Designing a minibinder against glutaconyl-CoA decarboxylase subunit gamma

A lysine flanked by two methionines marks this site on glutaconyl-CoA decarboxylase subunit gamma from Rhodobacterales. The binder is a mostly helical protein of 91 residues.

Target sequence: MFFELNGQPRVIRVPNRLVKSSTEQRPKAEAGNANHIGAPMPGVVATVAVTTGQEVKEGDLLLTIEAMKMETGIHAERDATIKAVHATPGGQIDAKDLLVELQ

Starting binder: HNHHFSAASAARFRRSFDRLLRERFDAFRRILRRQGIGEDLSDEEFREAMYFYREVFLDYNERRGIDAGRFSDDEILRRMEEFVRDNVRRR

This is the structural model for those sequences.
Amino acid sequence: MFFELNGQPRVIRVPNRLVKSSTEQRPKAEAGNANHIGAPMPGVVATVAVTTGQEVKEGDLLLTIEAMKMETGIHAERDATIKAVHATPGGQIDAKDLLVELQ
Amino acid sequence: HNHHFSAASAARFRRSFDRLLRERFDAFRRILRRQGIGEDLSDEEFREAMYFYREVFLDYNERRGIDAGRFSDDEILRRMEEFVRDNVRRR
Repeated sequence: MFFELNGQPRVIRVPNRLVKSSTEQRPKAEAGNANHIGAPMPGVVATVAVTTGQEVKEGDLLLTIEAMKMETGIHAERDATIKAVHATPGGQIDAKDLLVELQ
Repeated sequence: HNHHFSAASAARFRRSFDRLLRERFDAFRRILRRQGIGEDLSDEEFREAMYFYREVFLDYNERRGIDAGRFSDDEILRRMEEFVRDNVRRR
């Protein structure tokens, strides 16, 4: 029942915290870093259109995110070369997660 | 990031957009539907999607130094329609 237990041990339900290793969390895009393309809101990566080392031009599609039963494209805002791709199709992401690095 | 615009400014945009979405829902949805966006969504699903894009839109403008809290009612709906049209892939 909900008695004293209530001590809802939000934290203590550590077992989940065991995920420590777990608790690996995906890197976040650094604010102000023009080479970091971060997730604008939570969702699931639907497609990834670029690979490391690929050259892109302003306007090129980098990836799409499915949220709210709609698919949003994330596009390059300048010419650049892809340094790293952290997004994977099917991956759950949260706002600010680092999805792509440019160089 | 930065804090070019106050939390009050973002809140002002949210209140205005949410009010306009309630008051002009059918007209706004019809505009986007003519663009092929959200045709199969229920009303509730469409509203939730617009609240999601409201946040993406605020972040987009803030990163570009644009204070969305200053947009007029007509400008809010027009800019949101354009934003969604430009960023949502059609099915």

All structures and outcomes here are computed, and none comes from an experiment. Each step makes one or two swaps in the baseline, the best design so far, and is judged against it.

Step 1. The binder's Arg91, in its terminal loop, has no steady target contact. Does glutamate in place of Arg91 make a better or a worse binder? A worse one is predicted, and the baseline stays. The variant has no reliable bound position. Reversing the charge may be unfavorable near the target's Glu71.

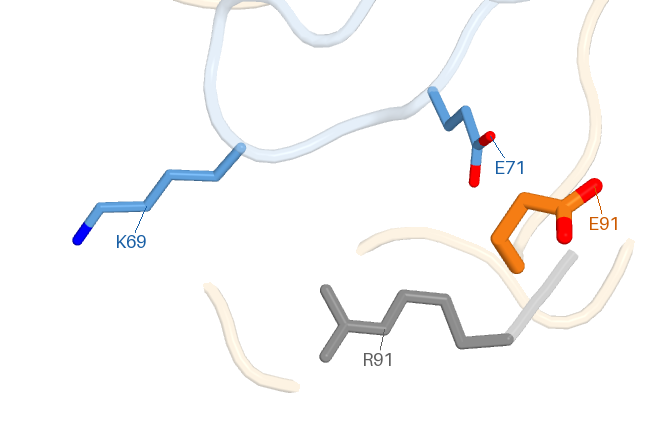
Glutamate (orange) in place of Arg91 (gray), laid onto the earlier pose, with target Lys69 and Glu71 in blue. Each close-up shows one of several predicted models, with close polar atoms joined by dashes; some don't hold up in repeat predictions, and the text doesn't count them.

Step 2. Asn87, in the binder's fourth helix, shares a backbone hydrogen bond with target Gly73. What is the effect of leucine in place of Asn87? Negative, by prediction, so asparagine stays. The variant cannot be placed on the target with confidence. Leucine has the same backbone groups, so the cause may be indirect, perhaps a change in local shape.

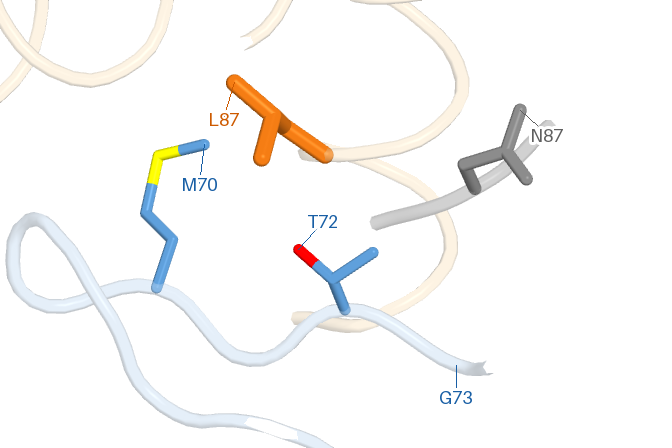
Leucine in place of Asn87, laid onto the earlier pose, with target Met70, Thr72 and Gly73.

Step 3. Arg78, in the same helix, makes no lasting contact with the target. What affinity change is expected from glutamate in place of Arg78? None to speak of, and the swap is dropped. Glutamate finds no partner either, which probably explains the tolerance. Elsewhere, binder Arg64 loses its salt bridge to target Glu77 at no evident cost.

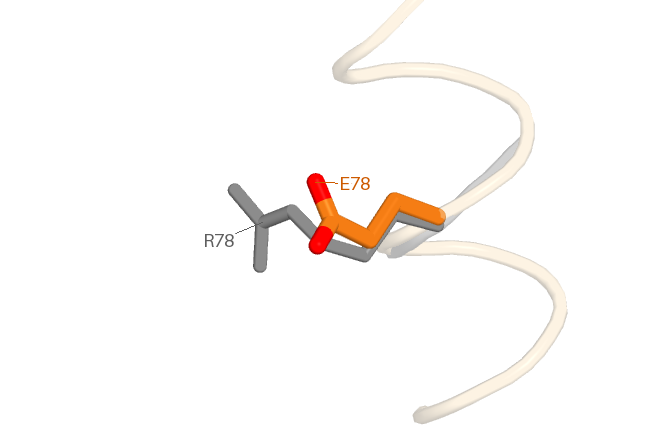
Glutamate in place of Arg78, with the old binder laid onto the new pose and no target residue near enough to draw.

Step 4. The binder's Ile37, in a loop, only grazes target Met70. Does leucine in place of Ile37 count as stronger, weaker or unchanged? Far stronger in the prediction, and it becomes the baseline. Leu37 packs against Met70, perhaps because branching farther from the backbone brings its methyl groups within reach. Binder Asn2 also gains contacts with target Gly32 and Asn33, while binder Leu41 and Glu45 let go of target Lys69.

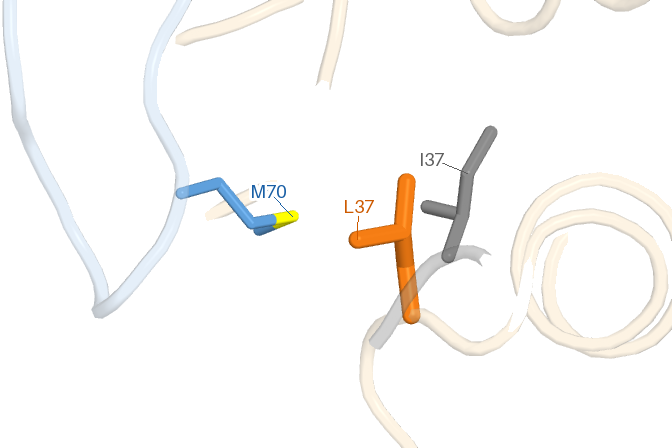
Leucine in place of the binder's Ile37, with target Met70.

Step 5. Arg90, on the binder's strand, brushes target Lys69. Is the binder better or worse with proline in place of Arg90? Neither, as predicted binding stays comparable, and the baseline holds. Proline touches Lys69 just as lightly, suggesting that the arginine side chain contributes little.

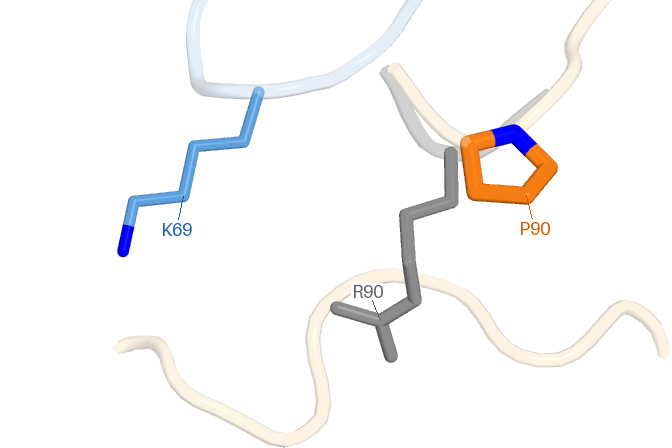
Proline in place of Arg90, with target Lys69.

Step 6. Val88, on the same strand, rests against target Met70. What does lysine in place of Val88 do to binding? The computed effect is strongly negative, so valine stays. No dependable bound arrangement emerges. Valine is compact, nonpolar and at home in strands, and a long, charged side chain probably fits poorly against the methionine.

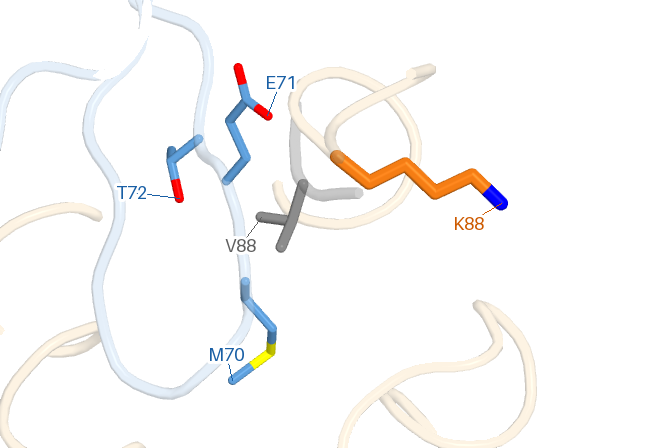
Lysine in place of Val88, laid onto the earlier pose, with target Met70, Glu71 and Thr72.

Step 7. Glu55, in the binder's third helix, lies against target Met41. How is affinity expected to change with leucine in place of Glu55? It falls sharply, and the swap is dropped. Leu55 leaves Met41 and only skims target Pro40, while binder Asn2 loses target Asn33. A more hydrophobic side chain apparently offers nothing if it fails to pack.

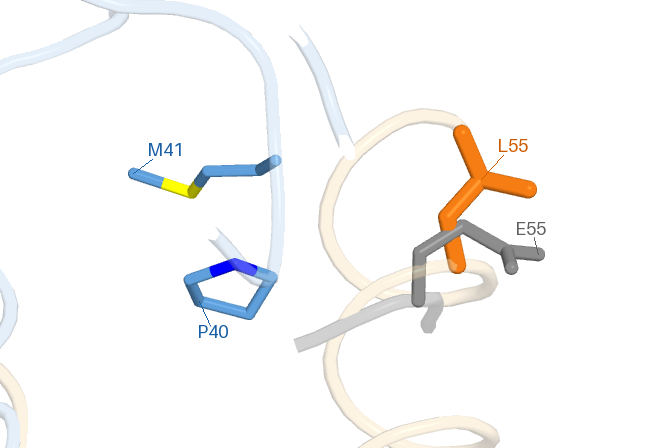
Leucine in place of Glu55, with target Pro40 and Met41.

Step 8. Leu32, in the binder's second helix, packs against target Met70, and binder Arg90 grazes target Lys69. Is binding stronger, weaker or unchanged with phenylalanine in place of Leu32 and proline in place of Arg90? Stronger, as modelled, and both swaps enter the baseline. Each new residue keeps its predecessor's contact. Since proline alone is neutral in step 5, the gain probably comes from Phe32, whose aromatic ring is a good partner for methionine sulfur.

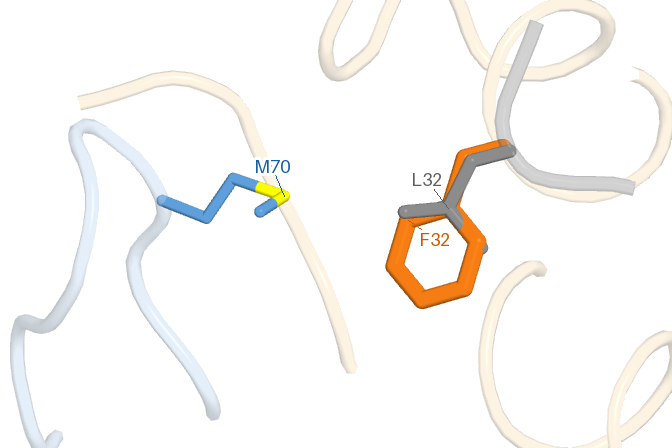
Phenylalanine in place of Leu32, with target Met70.

Step 9. Arg64, in the binder's third helix, lies against target Glu77 and forms a salt bridge with it. Would threonine in place of Arg64 give a better or a worse binder? A far worse one is predicted, so arginine stays. Thr64 has no steady contact, and binder Arg63 stops packing against target Ile37. Threonine is probably too short to reach this edge of the site.

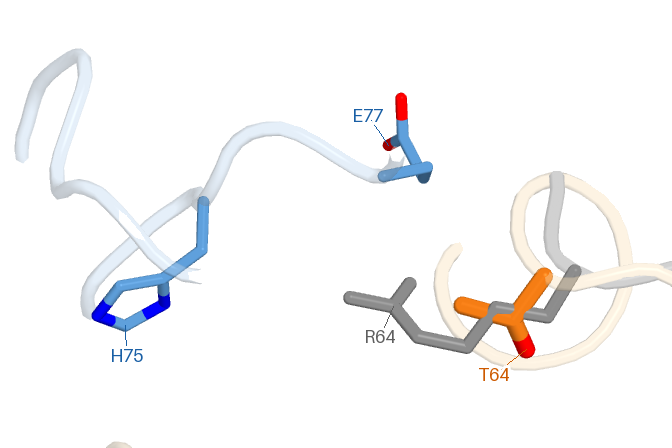
Threonine in place of Arg64, with target His75 and Glu77.

Step 10. Phe52, in the same helix, sits against target Met41 and Ala67. What is the effect of leucine in place of Phe52? Positive, by computation, and the swap joins the baseline. Leu52 packs against target Met41 and Pro42, and binder Val56 takes over from Glu55 in touching Met41. The smaller side chain may let the helix settle more snugly, even though binder Arg64 gives up its salt bridge.

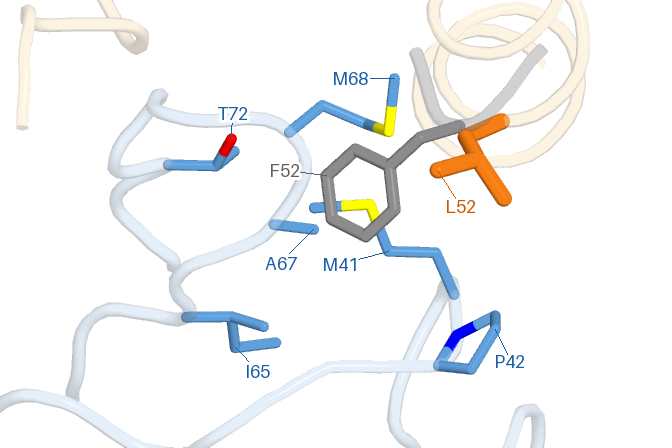
Leucine in place of Phe52, with target residues including Met41, Pro42 and Ala67.

Step 11. Val56, a turn along that helix, covers target Pro40 and Met41. What affinity change is expected from tryptophan in place of Val56? A large decrease, so valine stays. Trp56 keeps both partners and adds target Ile65, Thr72 and Ile74. Other contacts form too, although binder Asn2 loses some with target Gly32 and Ala34. The contacts do not readily explain the drop, but the bulky ring may strain the fit.

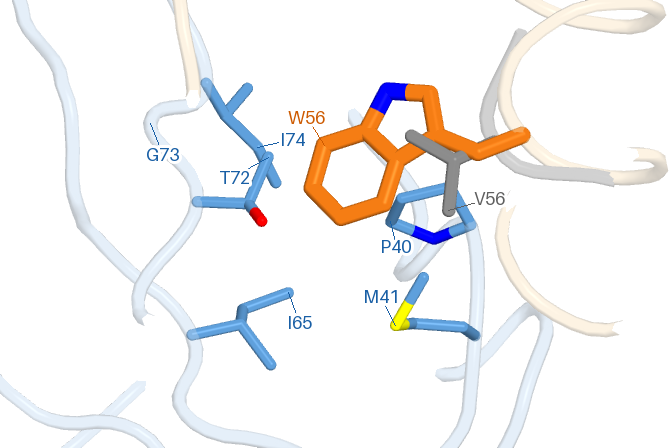
Tryptophan in place of Val56, with target residues including Pro40, Met41, Ile65, Thr72 and Ile74.

Step 12. The binder's loop residue Leu37 meets target Met70, and Asp59, in its third helix, meets target Pro40. Do arginine in place of Leu37 and glutamate in place of Asp59 leave binding stronger, weaker or unchanged? Far weaker in the prediction, and neither is kept. The variant finds no convincing position on the target. A charge beside Met70 or extra length beside Pro40 could be responsible, and this step cannot separate them.

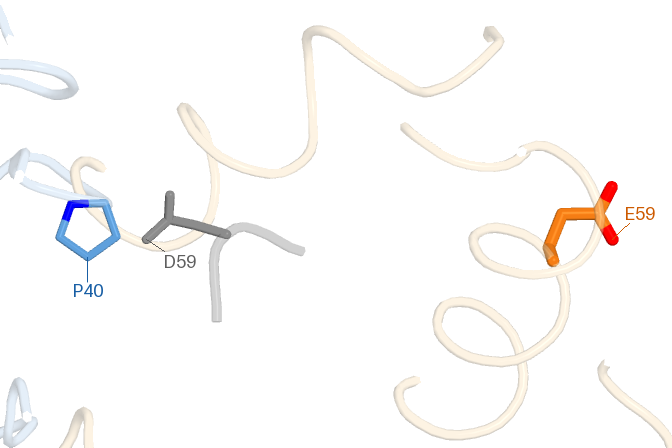
Glutamate in place of Asp59, laid onto the earlier pose, with target Pro40.

Step 13. Ala49, in the binder's third helix, tucks against target Met68. Does phenylalanine in place of Ala49 make the binder better or worse? Much worse, as computed, so alanine stays. Phe49 reaches target Ala67, Met68 and Met70, and other contacts appear, but binder Tyr53 comes off Met70. The ring may be crowding out a well-placed neighbor.

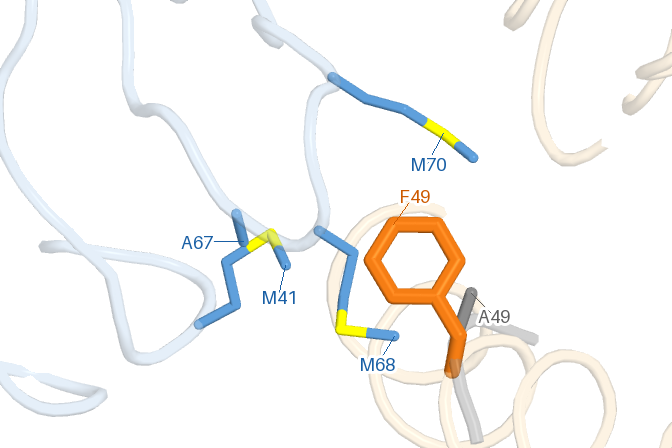
Phenylalanine in place of Ala49, with target Met41, Ala67, Met68 and Met70.

Step 14. Arg63, also in the third helix, hydrogen bonds to the backbone of target His36, packs against target Ile37 and forms a salt bridge with target Glu77. How does glutamine in place of Arg63 affect binding? The predicted effect is strongly negative, and the baseline holds. Gln63 merely rests against Glu77, and binder Asn2 loses its hydrogen bond to target Ala34. Serving all those partners probably takes arginine's length and charge.

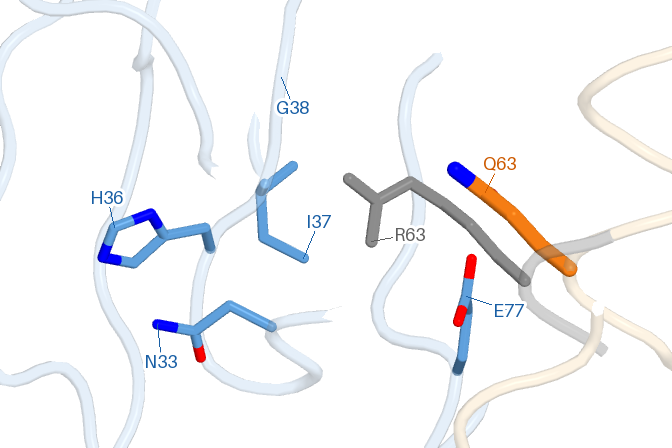
Glutamine in place of Arg63, with target residues including His36, Ile37 and Glu77.

Step 15. Asn2, in the binder's opening loop, hydrogen bonds to the backbones of target Gly32 and Ala34, while Val88, on its strand, touches target Met70. What is expected of affinity with serine in place of Asn2 and phenylalanine in place of Val88? A large decrease, so both are dropped. The modelled complex is too uncertain to assign contacts. Serine may be too short or phenylalanine too bulky, but neither swap is tested alone.

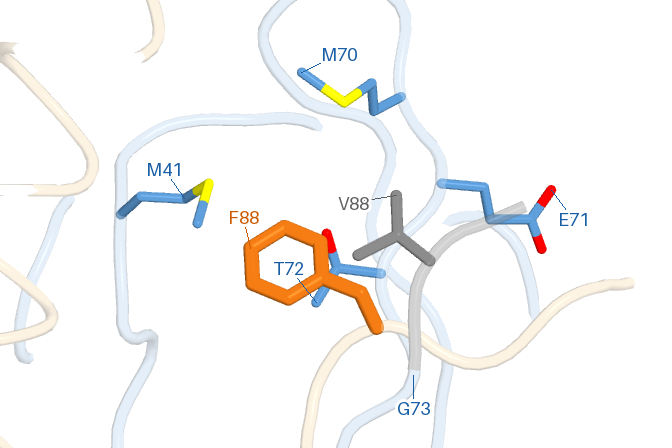
Phenylalanine in place of Val88, with target residues including Met41, Met70 and Thr72.

Step 16. Asp40, in a binder loop, forms a salt bridge with target Lys69. Does glutamine in place of Asp40 belong under stronger, weaker or no change? No change is predicted, and aspartate stays. Gln40 packs against Lys69 without pairing charges. Either the salt bridge is worth little, as is common at surfaces, or the packing makes up for it.

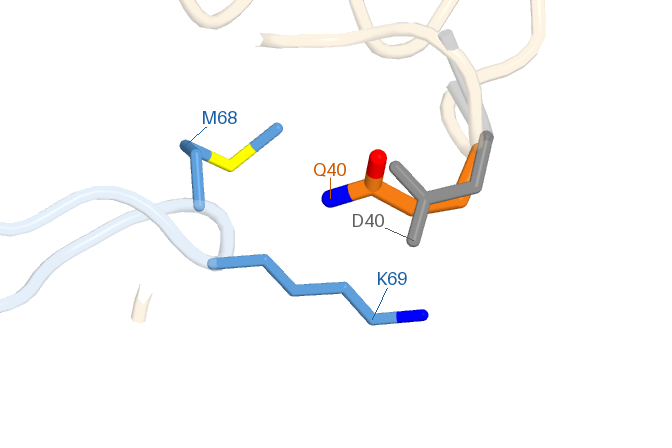
Glutamine in place of Asp40, with target Met68 and Lys69.

Step 17. The binder's Arg64 still lies against target Glu77, now without a salt bridge. Is serine in place of Arg64 better or worse for binding? Worse, by prediction, and the baseline stands. Ser64 has no steady partner, binder Arg63 loses its hydrogen bond to target His36, and binder Asn2 loses contacts with target Gly32 and Ala34. As with threonine, lost reach is the likely cause.

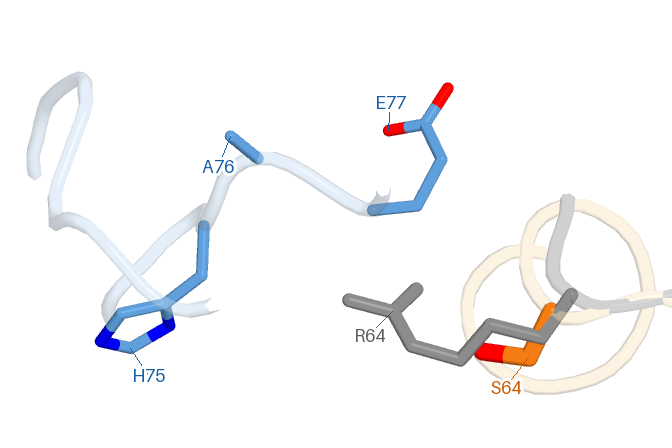
Serine in place of Arg64, with target His75, Ala76 and Glu77.

Step 18. Tyr53, in the binder's third helix, packs against target Met70 and Thr72 and hydrogen bonds to the latter. What is the effect of leucine in place of Tyr53? Negative, as modelled, so tyrosine stays. Leu53 keeps only the packing against Thr72. The position seems to use both the ring, which spans to Met70, and the hydroxyl.

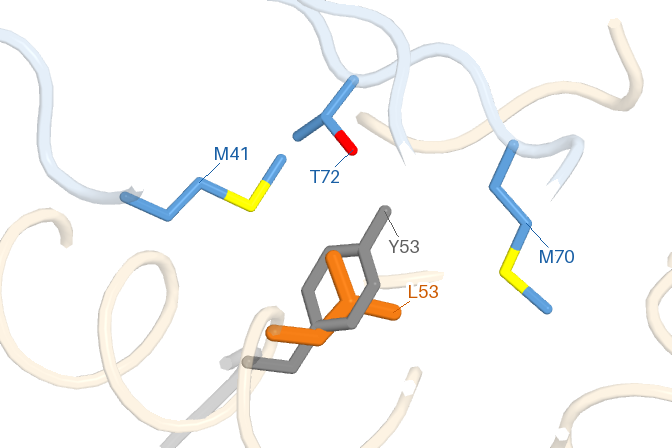
Leucine in place of Tyr53, with target Met41, Met70 and Thr72.

The best design overall is the baseline from step 10, which carries Phe32, Leu37, Leu52 and Pro90. It is predicted to bind far better than the start, and its interface is modelled with confidence.

Final binder: HNHHFSAASAARFRRSFDRLLRERFDAFRRIFRRQGLGEDLSDEEFREAMYLYREVFLDYNERRGIDAGRFSDDEILRRMEEFVRDNVRPR

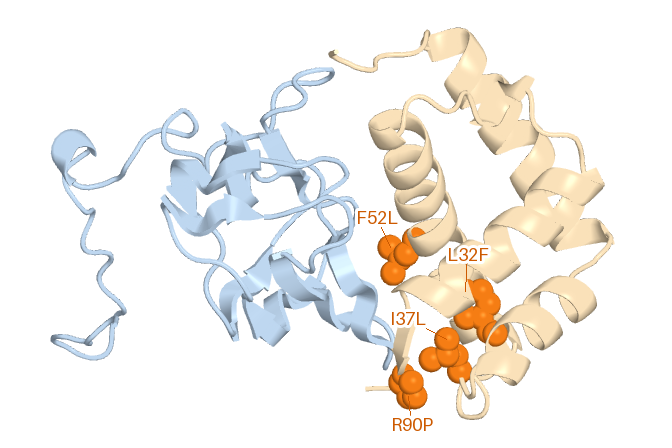
The whole final complex, with the target in pale blue, the binder in pale orange and the side chains that differ from the start as orange spheres.

What does this target want from a binder? The predictions favor a fitted nonpolar surround for its Met70, supplied by the binder's aromatic Phe32, Leu37, compact Val88 and Tyr53, which also hydrogen bonds to target Thr72. Over the target's Met68, Pro40, Met41 and Pro42, they favor modest side chains on the third helix: Ala49, Leu52 and Val56.

Around that core, the predictions favor long arginines at binder positions 63 and 64, reaching toward target Glu77. Binder Asn87, Arg89 and Arg91 pair their backbones with target Gly73, Glu71 and Lys69, and Arg91 adds a salt bridge to target Glu66. Binder Asn2 holds the target loop around Gly32, though its own contribution is not isolated. Binder positions 40, 78 and 90 tolerate the swaps tried.

The predictions disfavor large rings at binder positions 49 and 56, even when they add contacts, along with shorter side chains at 63 and 64, lysine at 88, glutamate at 91, and leucine at 53, 55 or 87.